Interviewer: The target is a VapC toxin family PIN domain ribonuclease from Burkholderiales.

Target sequence: MEPAVSLFLDACTLIYRFEGAAPFRTAAVDLLAQLTAPQASAELLVSRLSVLECRVKPLREGNAALLKRYDDFFAAVRIVELSAVVVDAATQLRARYGLKTPDALQAACAFAASERPVFVTADAGFTKVAGLDVRLISQV

Starting nanobody, numbered sequentially along the chain: QLQLVESGGGLVQAGGSLRLSCTASGSAATMGWFRQGPGKEREFVAVIDLLLGGTYYVDSVKGRFTISRDNAKNTLYLQMNSLKSEDTAVYYCAAKKTFIPRFDYWGKGTRVTVSS

Co-folded model of the target and the binder:
Amino acid sequence: MEPAVSLFLDACTLIYRFEGAAPFRTAAVDLLAQLTAPQASAELLVSRLSVLECRVKPLREGNAALLKRYDDFFAAVRIVELSAVVVDAATQLRARYGLKTPDALQAACAFAASERPVFVTADAGFTKVAGLDVRLISQV
Amino acid sequence: QLQLVESGGGLVQAGGSLRLSCTASGSAATMGWFRQGPGKEREFVAVIDLLLGGTYYVDSVKGRFTISRDNAKNTLYLQMNSLKSEDTAVYYCAAKKTFIPRFDYWGKGTRVTVSS
Repeated sequence: MEPAVSLFLDACTLIYRFEGAAPFRTAAVDLLAQLTAPQASAELLVSRLSVLECRVKPLREGNAALLKRYDDFFAAVRIVELSAVVVDAATQLRARYGLKTPDALQAACAFAASERPVFVTADAGFTKVAGLDVRLISQV
Repeated sequence: QLQLVESGGGLVQAGGSLRLSCTASGSAATMGWFRQGPGKEREFVAVIDLLLGGTYYVDSVKGRFTISRDNAKNTLYLQMNSLKSEDTAVYYCAAKKTFIPRFDYWGKGTRVTVSS
């Protein structure tokens, strides 16, 4: 009964899904539905960094409804913490691939959670990272 | 801790319709319907992702069955149209509180019999 796939979502994926306009929200909905179908046998994961990034805007704007939607979602997924091991891995990823620090932390969290992470993002810059199975939210 | 109570099963003629209901005692990330026919293993029928919004159906029921939710009543529905004898089964409501592959909460089931 172990999950077959660790499905890691970065912050932009969540923002597109919960706040995006068409066609970006529609693309996120479609890809996530495909990847989370019952036959896919997937477990959803996010970094603690995404908790920060998604909650800033609704807190600043006093948008309690959006904040609750994010918090309900985060309560239902596994959250990967920004541990020393993750930071060390992000350092290596940044040195090797030139990723900006937030991106390196996201990729490092994905590798910390799974040997074969599936990484959902709108940023094609992740496709250069060896060992990361990138699934891009495609624009229509 | 999450309790699921199904209702709405019964005997119906082939080609007919039936609506199943499942009342939940609390919140869930995903809910769905599974069924177990005579001599068969339990199979997925329909699932709704309550936080991400997706719905999913096994191919044999697509276009005939519709899963839906009434948030105010905390009730999950399965509208079953154009019923066939192969739809005869005990139907189970199931839920999971987090996005993991396995459904951990199950109802006792409601029997649906489709007569020819």

Designer: All structures and outcomes here come from computation rather than experiment.

Interviewer: How does the nanobody's R102F variant stack up against the start, our first reference?

Designer: Behind it in predicted binding. Arg102 only grazes target Met1, and with phenylalanine the binder cannot be placed reliably. So faint a contact doesn't explain the loss.

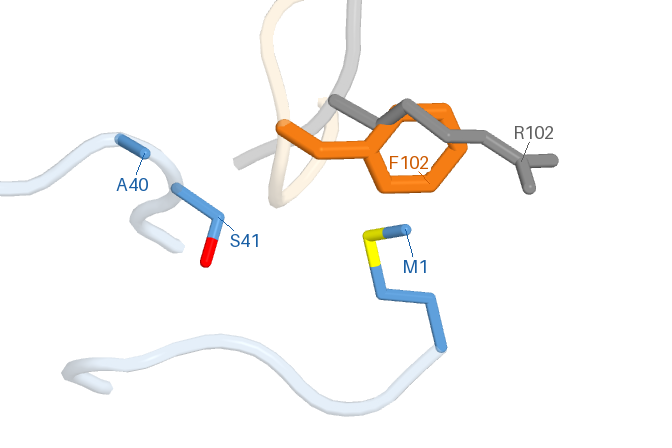
R102F beside target Met1, Ala40 and Ser41, with the old side chain gray, the new one orange and target residues blue. Throughout, dashed lines are the polar contacts of just the one model drawn; a bond that most other predictions lack is treated as absent in the text.

Interviewer: What does F99W do to the strength of the complex?

Designer: It is predicted to weaken it. Phe99 makes backbone-to-backbone hydrogen bonds with target Leu44 and Ala76, and nestles against them, Phe73 and Val77. Tryptophan leaves the binding mode uncertain, perhaps because its double ring is too wide for this hydrophobic patch.

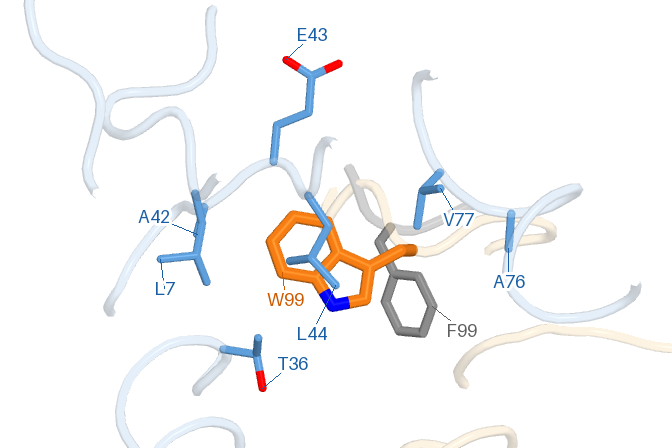
F99W laid onto the reference pose, near target Leu44, Ala76 and Val77.

Interviewer: Suppose I order F99L. Does it bind better or worse than the reference?

Designer: Worse; predicted binding drops, and no dependable pose emerges. Leucine is hydrophobic too, so the patch around target Leu44 and Phe73 may specifically suit a flat, six-membered ring.

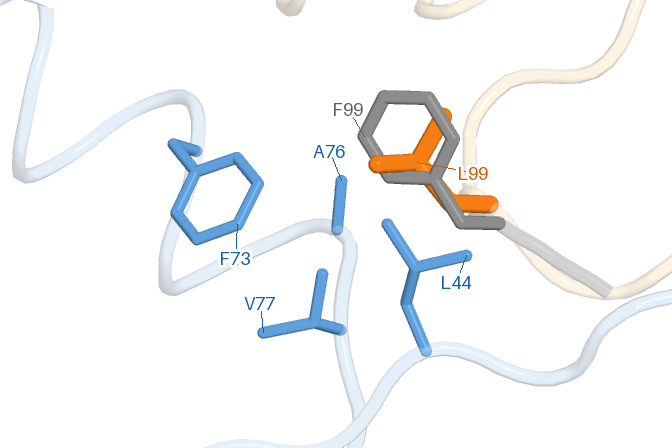
F99L with target Leu44, Phe73, Ala76 and Val77.

Interviewer: Is binding gained or reduced with T98R?

Designer: Gained, by a large predicted margin, and this becomes the reference. Arginine rests against target Ala76 as threonine did, while binder Ile100 picks up contact with target Glu43. A long, positive side chain may suit the nearby backbone carbonyls and acidic Glu43, though the contact changes alone hardly explain so large a gain.

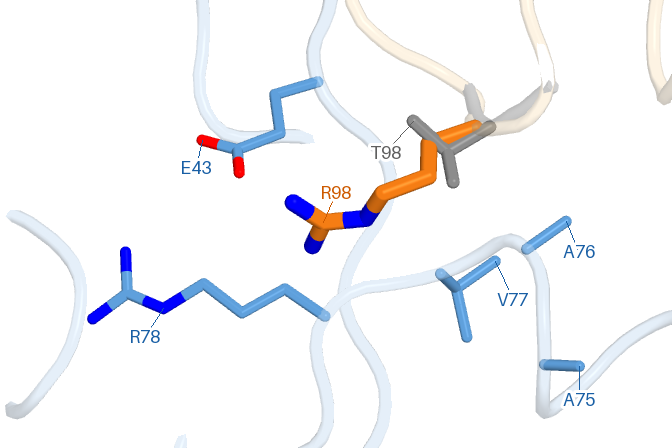
T98R with target Glu43, Ala75, Ala76 and Val77.

Interviewer: Is T55I bad news for binding?

Designer: Neither good nor bad, as modelled. Neither side chain keeps a steady hold on the target. Binder Ile100 loses its contact with target Glu43 at no evident cost, and the reference keeps Thr55.

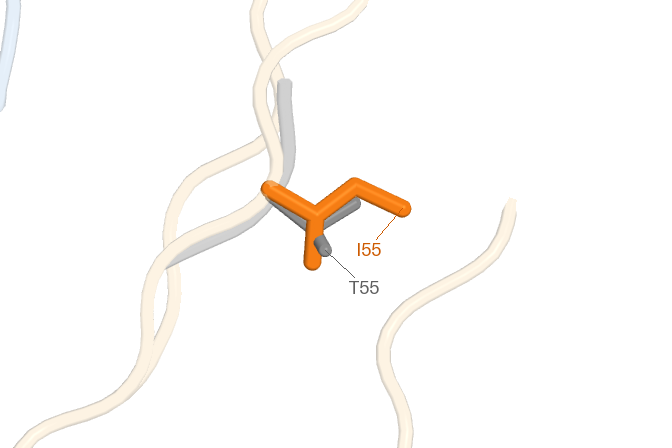
T55I, with no target residue close enough to draw.

Interviewer: Where does I100R stand against the reference?

Designer: Far behind in predicted binding. Ile100 lies against target Glu43, which might seem a natural partner for arginine, yet the variant finds no convincing placement. Isoleucine's branched, hydrophobic bulk may matter more than a possible charge pair.

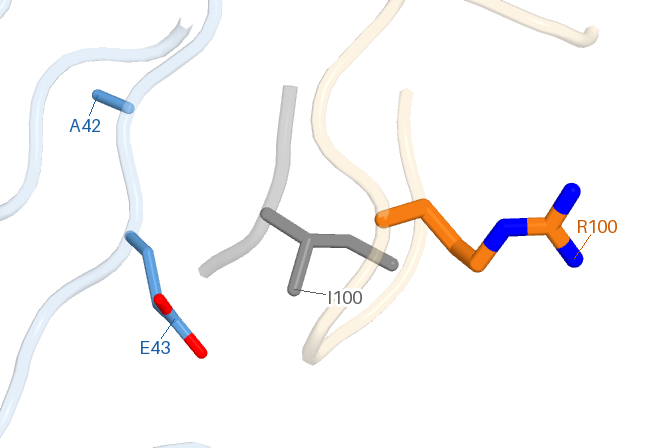
I100R beside target Ala42 and Glu43.

Interviewer: How does R98H affect the strength of the complex?

Designer: It greatly weakens it in the prediction. Arg98 sits against target Ala76, whereas histidine gives no trustworthy pose. A short, mostly neutral ring probably cannot supply arginine's reach or charge.

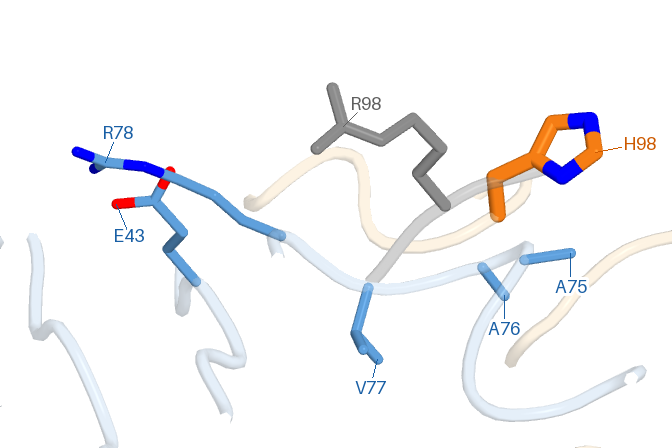
R98H with target Glu43, Ala75, Ala76 and Val77.

Interviewer: Would V47Y bind better or worse?

Designer: Worse; computed binding drops. Tyrosine keeps valine's contact with target Pro38 and adds a hydrogen bond to the backbone of target Thr36. Those contacts don't explain the decline, although accommodating the larger ring may cost more than the bond returns.

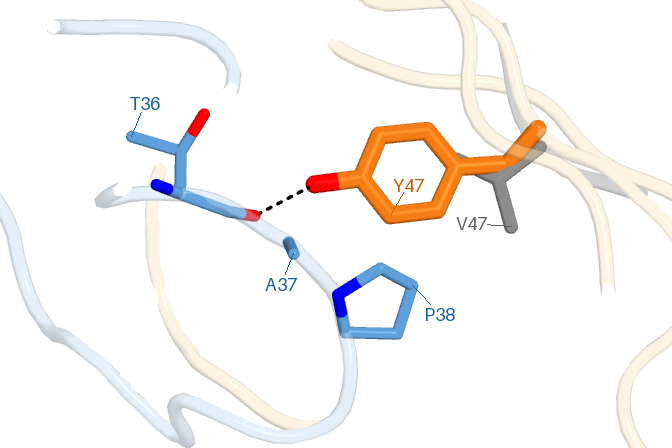
V47Y with target Thr36, Ala37 and Pro38.

Interviewer: Does L52V gain binding or reduce it?

Designer: It reduces predicted binding sharply. Leu52 packs against target Phe18 and Phe73, and its backbone hydrogen-bonds to target Arg17. With valine the arrangement becomes uncertain. Being shorter and branched closer to the backbone, it plausibly fails to reach those rings.

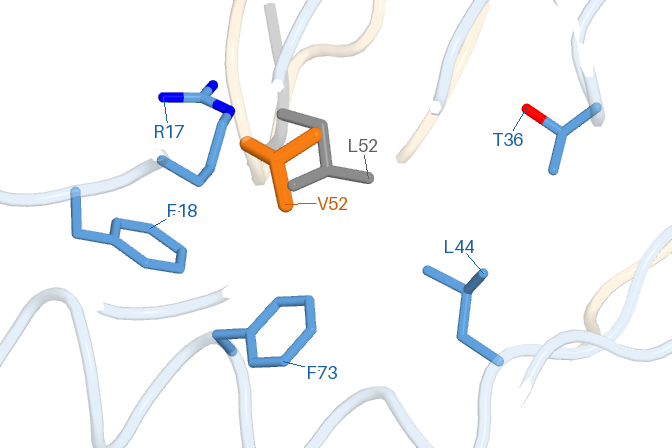
L52V with target Arg17, Phe18 and Phe73.

Interviewer: Is D49Q bad news?

Designer: No, predicted binding is about the same. Asp49 just brushes target Thr36, and the longer glutamine hydrogen-bonds to that residue's backbone, while binder Ile100 loses its packing with target Glu43. The new bond brings no net benefit, so Asp49 stays.

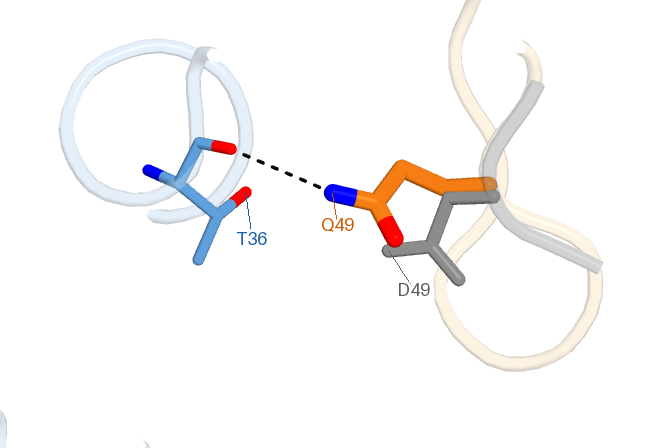
D49Q beside target Thr36.

Interviewer: How does G53R compare with the reference?

Designer: It falls far behind in modelled binding. Gly53 lies at the edge of contact with target Arg17, and the variant has no reliable pose. Crowding, repulsion between the arginines or loss of glycine's backbone freedom could each be responsible.

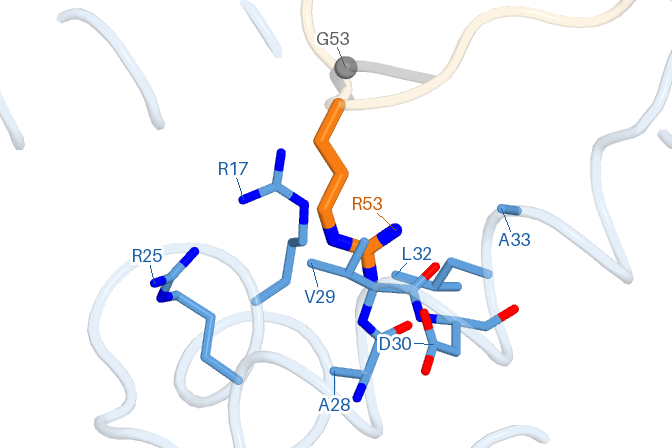
G53R laid onto the reference pose, near target Arg17, Val29 and Leu32.

Interviewer: What does Y56I do to the complex?

Designer: It is predicted to strengthen it, and joins T98R in the reference. Isoleucine stays against target Ala33 and Ala37, giving up tyrosine's contact with Pro38 and hydrogen bonds to Thr36 and the Ala33 backbone. Elsewhere, binder Leu52 gains target Leu32, and binder Pro101 replaces Ile100 against target Glu43. A compact hydrophobic residue may let the surfaces settle together better.

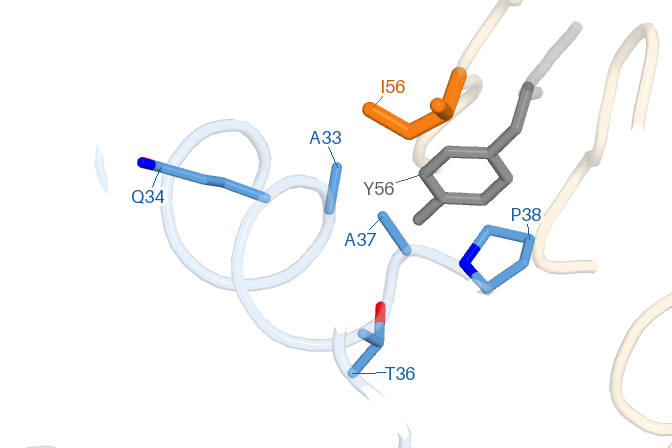
Y56I with target Ala33, Thr36, Ala37 and Pro38.

Interviewer: If I order I100E, should I expect better or worse binding?

Designer: Much worse, by prediction. Ile100 now only skims target Ala42 and Glu43, yet glutamate leaves the complex poorly defined. Repulsion from Glu43 could contribute, but arginine also fares badly, which points to the loss of isoleucine itself.

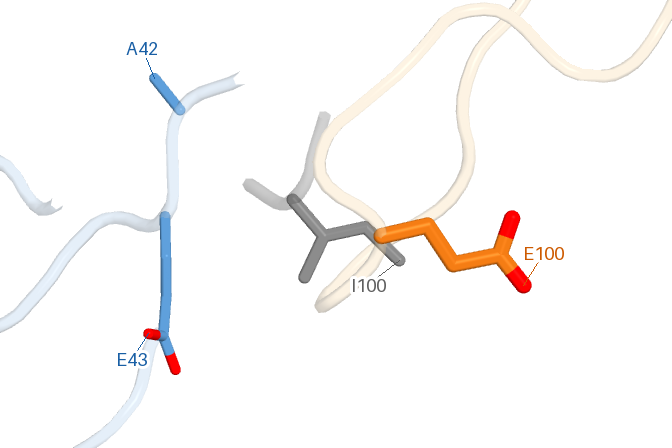
I100E beside target Ala42 and Glu43.

Interviewer: Is binding gained or reduced with F99Y?

Designer: Gained, the predictions say, so the reference takes this mutation too. Tyrosine preserves the backbone hydrogen bonds with target Leu44 and Ala76, and the packing against them and Phe73. That fits a preference for a six-membered ring, though no new contact explains why the hydroxyl helps.

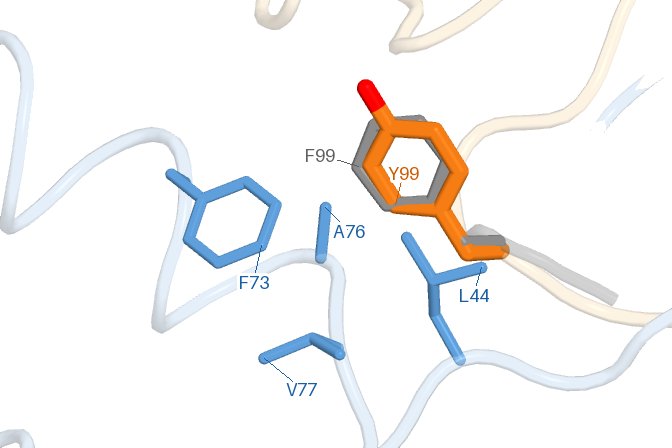
F99Y with target Leu44, Phe73, Ala76 and Val77.

Interviewer: Does G54L spell trouble for binding?

Designer: No, it is computed to make little difference. Gly54 scarcely meets target Val29 and Ala33, whereas leucine leans on Val29 and Leu32. Binder Tyr99 gains target Val77, but binder Leu52 loses target Leu32, so the mutation may merely redistribute packing. The reference keeps Gly54.

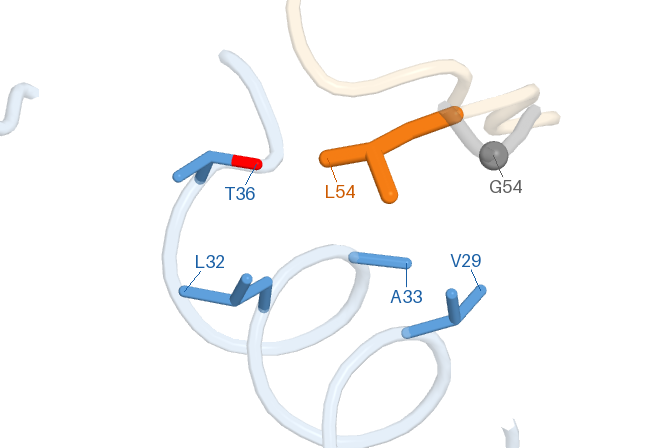
G54L with target Val29, Leu32, Ala33 and Thr36.

Interviewer: How does I100A stack up against the reference?

Designer: Far behind in predicted binding, with no credible pose. Ile100 makes only glancing contact with target Ala42, too little to explain this. Since alanine and both charged replacements all do poorly, isoleucine may support the shape of the binder loop carrying Arg98 and Tyr99.

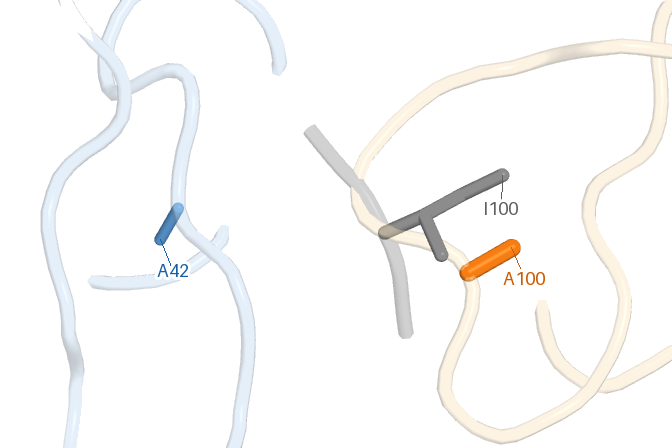
I100A laid onto the reference pose, beside target Ala42.

Interviewer: Which design ranks highest overall?

Designer: Y56I/T98R/F99Y, which has a confidently modelled interface and is predicted to bind far better than the start.

Its sequence: QLQLVESGGGLVQAGGSLRLSCTASGSAATMGWFRQGPGKEREFVAVIDLLLGGTIYVDSVKGRFTISRDNAKNTLYLQMNSLKSEDTAVYYCAAKKRYIPRFDYWGKGTRVTVSS

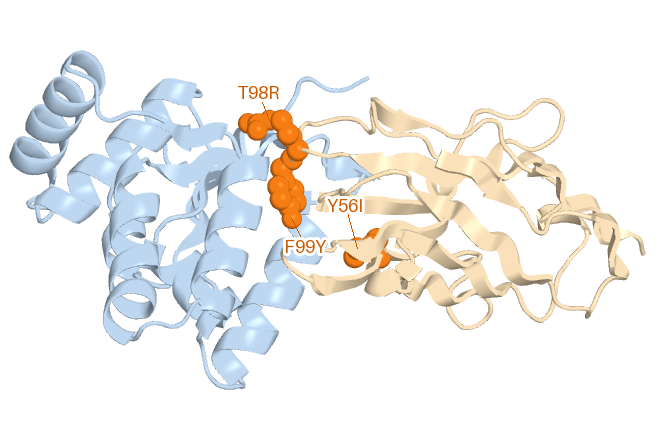
The whole final complex, with the target pale blue, the binder pale orange and the Y56I/T98R/F99Y side chains as orange spheres.

Interviewer: What does this target want from a binder?

Designer: The predictions favor well-fitted hydrophobic side chains around target Phe73. At binder position 99 that means a six-membered aromatic ring, preferably tyrosine, with its backbone bonded to target Leu44 and Ala76. At 52 it means leucine, reaching target Phe18, Leu32 and Phe73.

They also favor arginine at 98, which in the final design hydrogen-bonds to the backbone of target Ala75 and Val77. Isoleucine is preferred at 56, against target Ala37, and at 100, despite little direct contact. Binder Phe44 and Val47 cover target Pro38, while binder Pro101 lies along target Ser41 to Glu43.

They disfavor tryptophan or leucine at 99, histidine at 98, valine at 52, and alanine or a charge at 100, along with tyrosine at 47, arginine at 53 and phenylalanine at 102. Adding a hydrogen bond to the backbone of target Thr36, from either 47 or 49, brings no predicted gain in binding.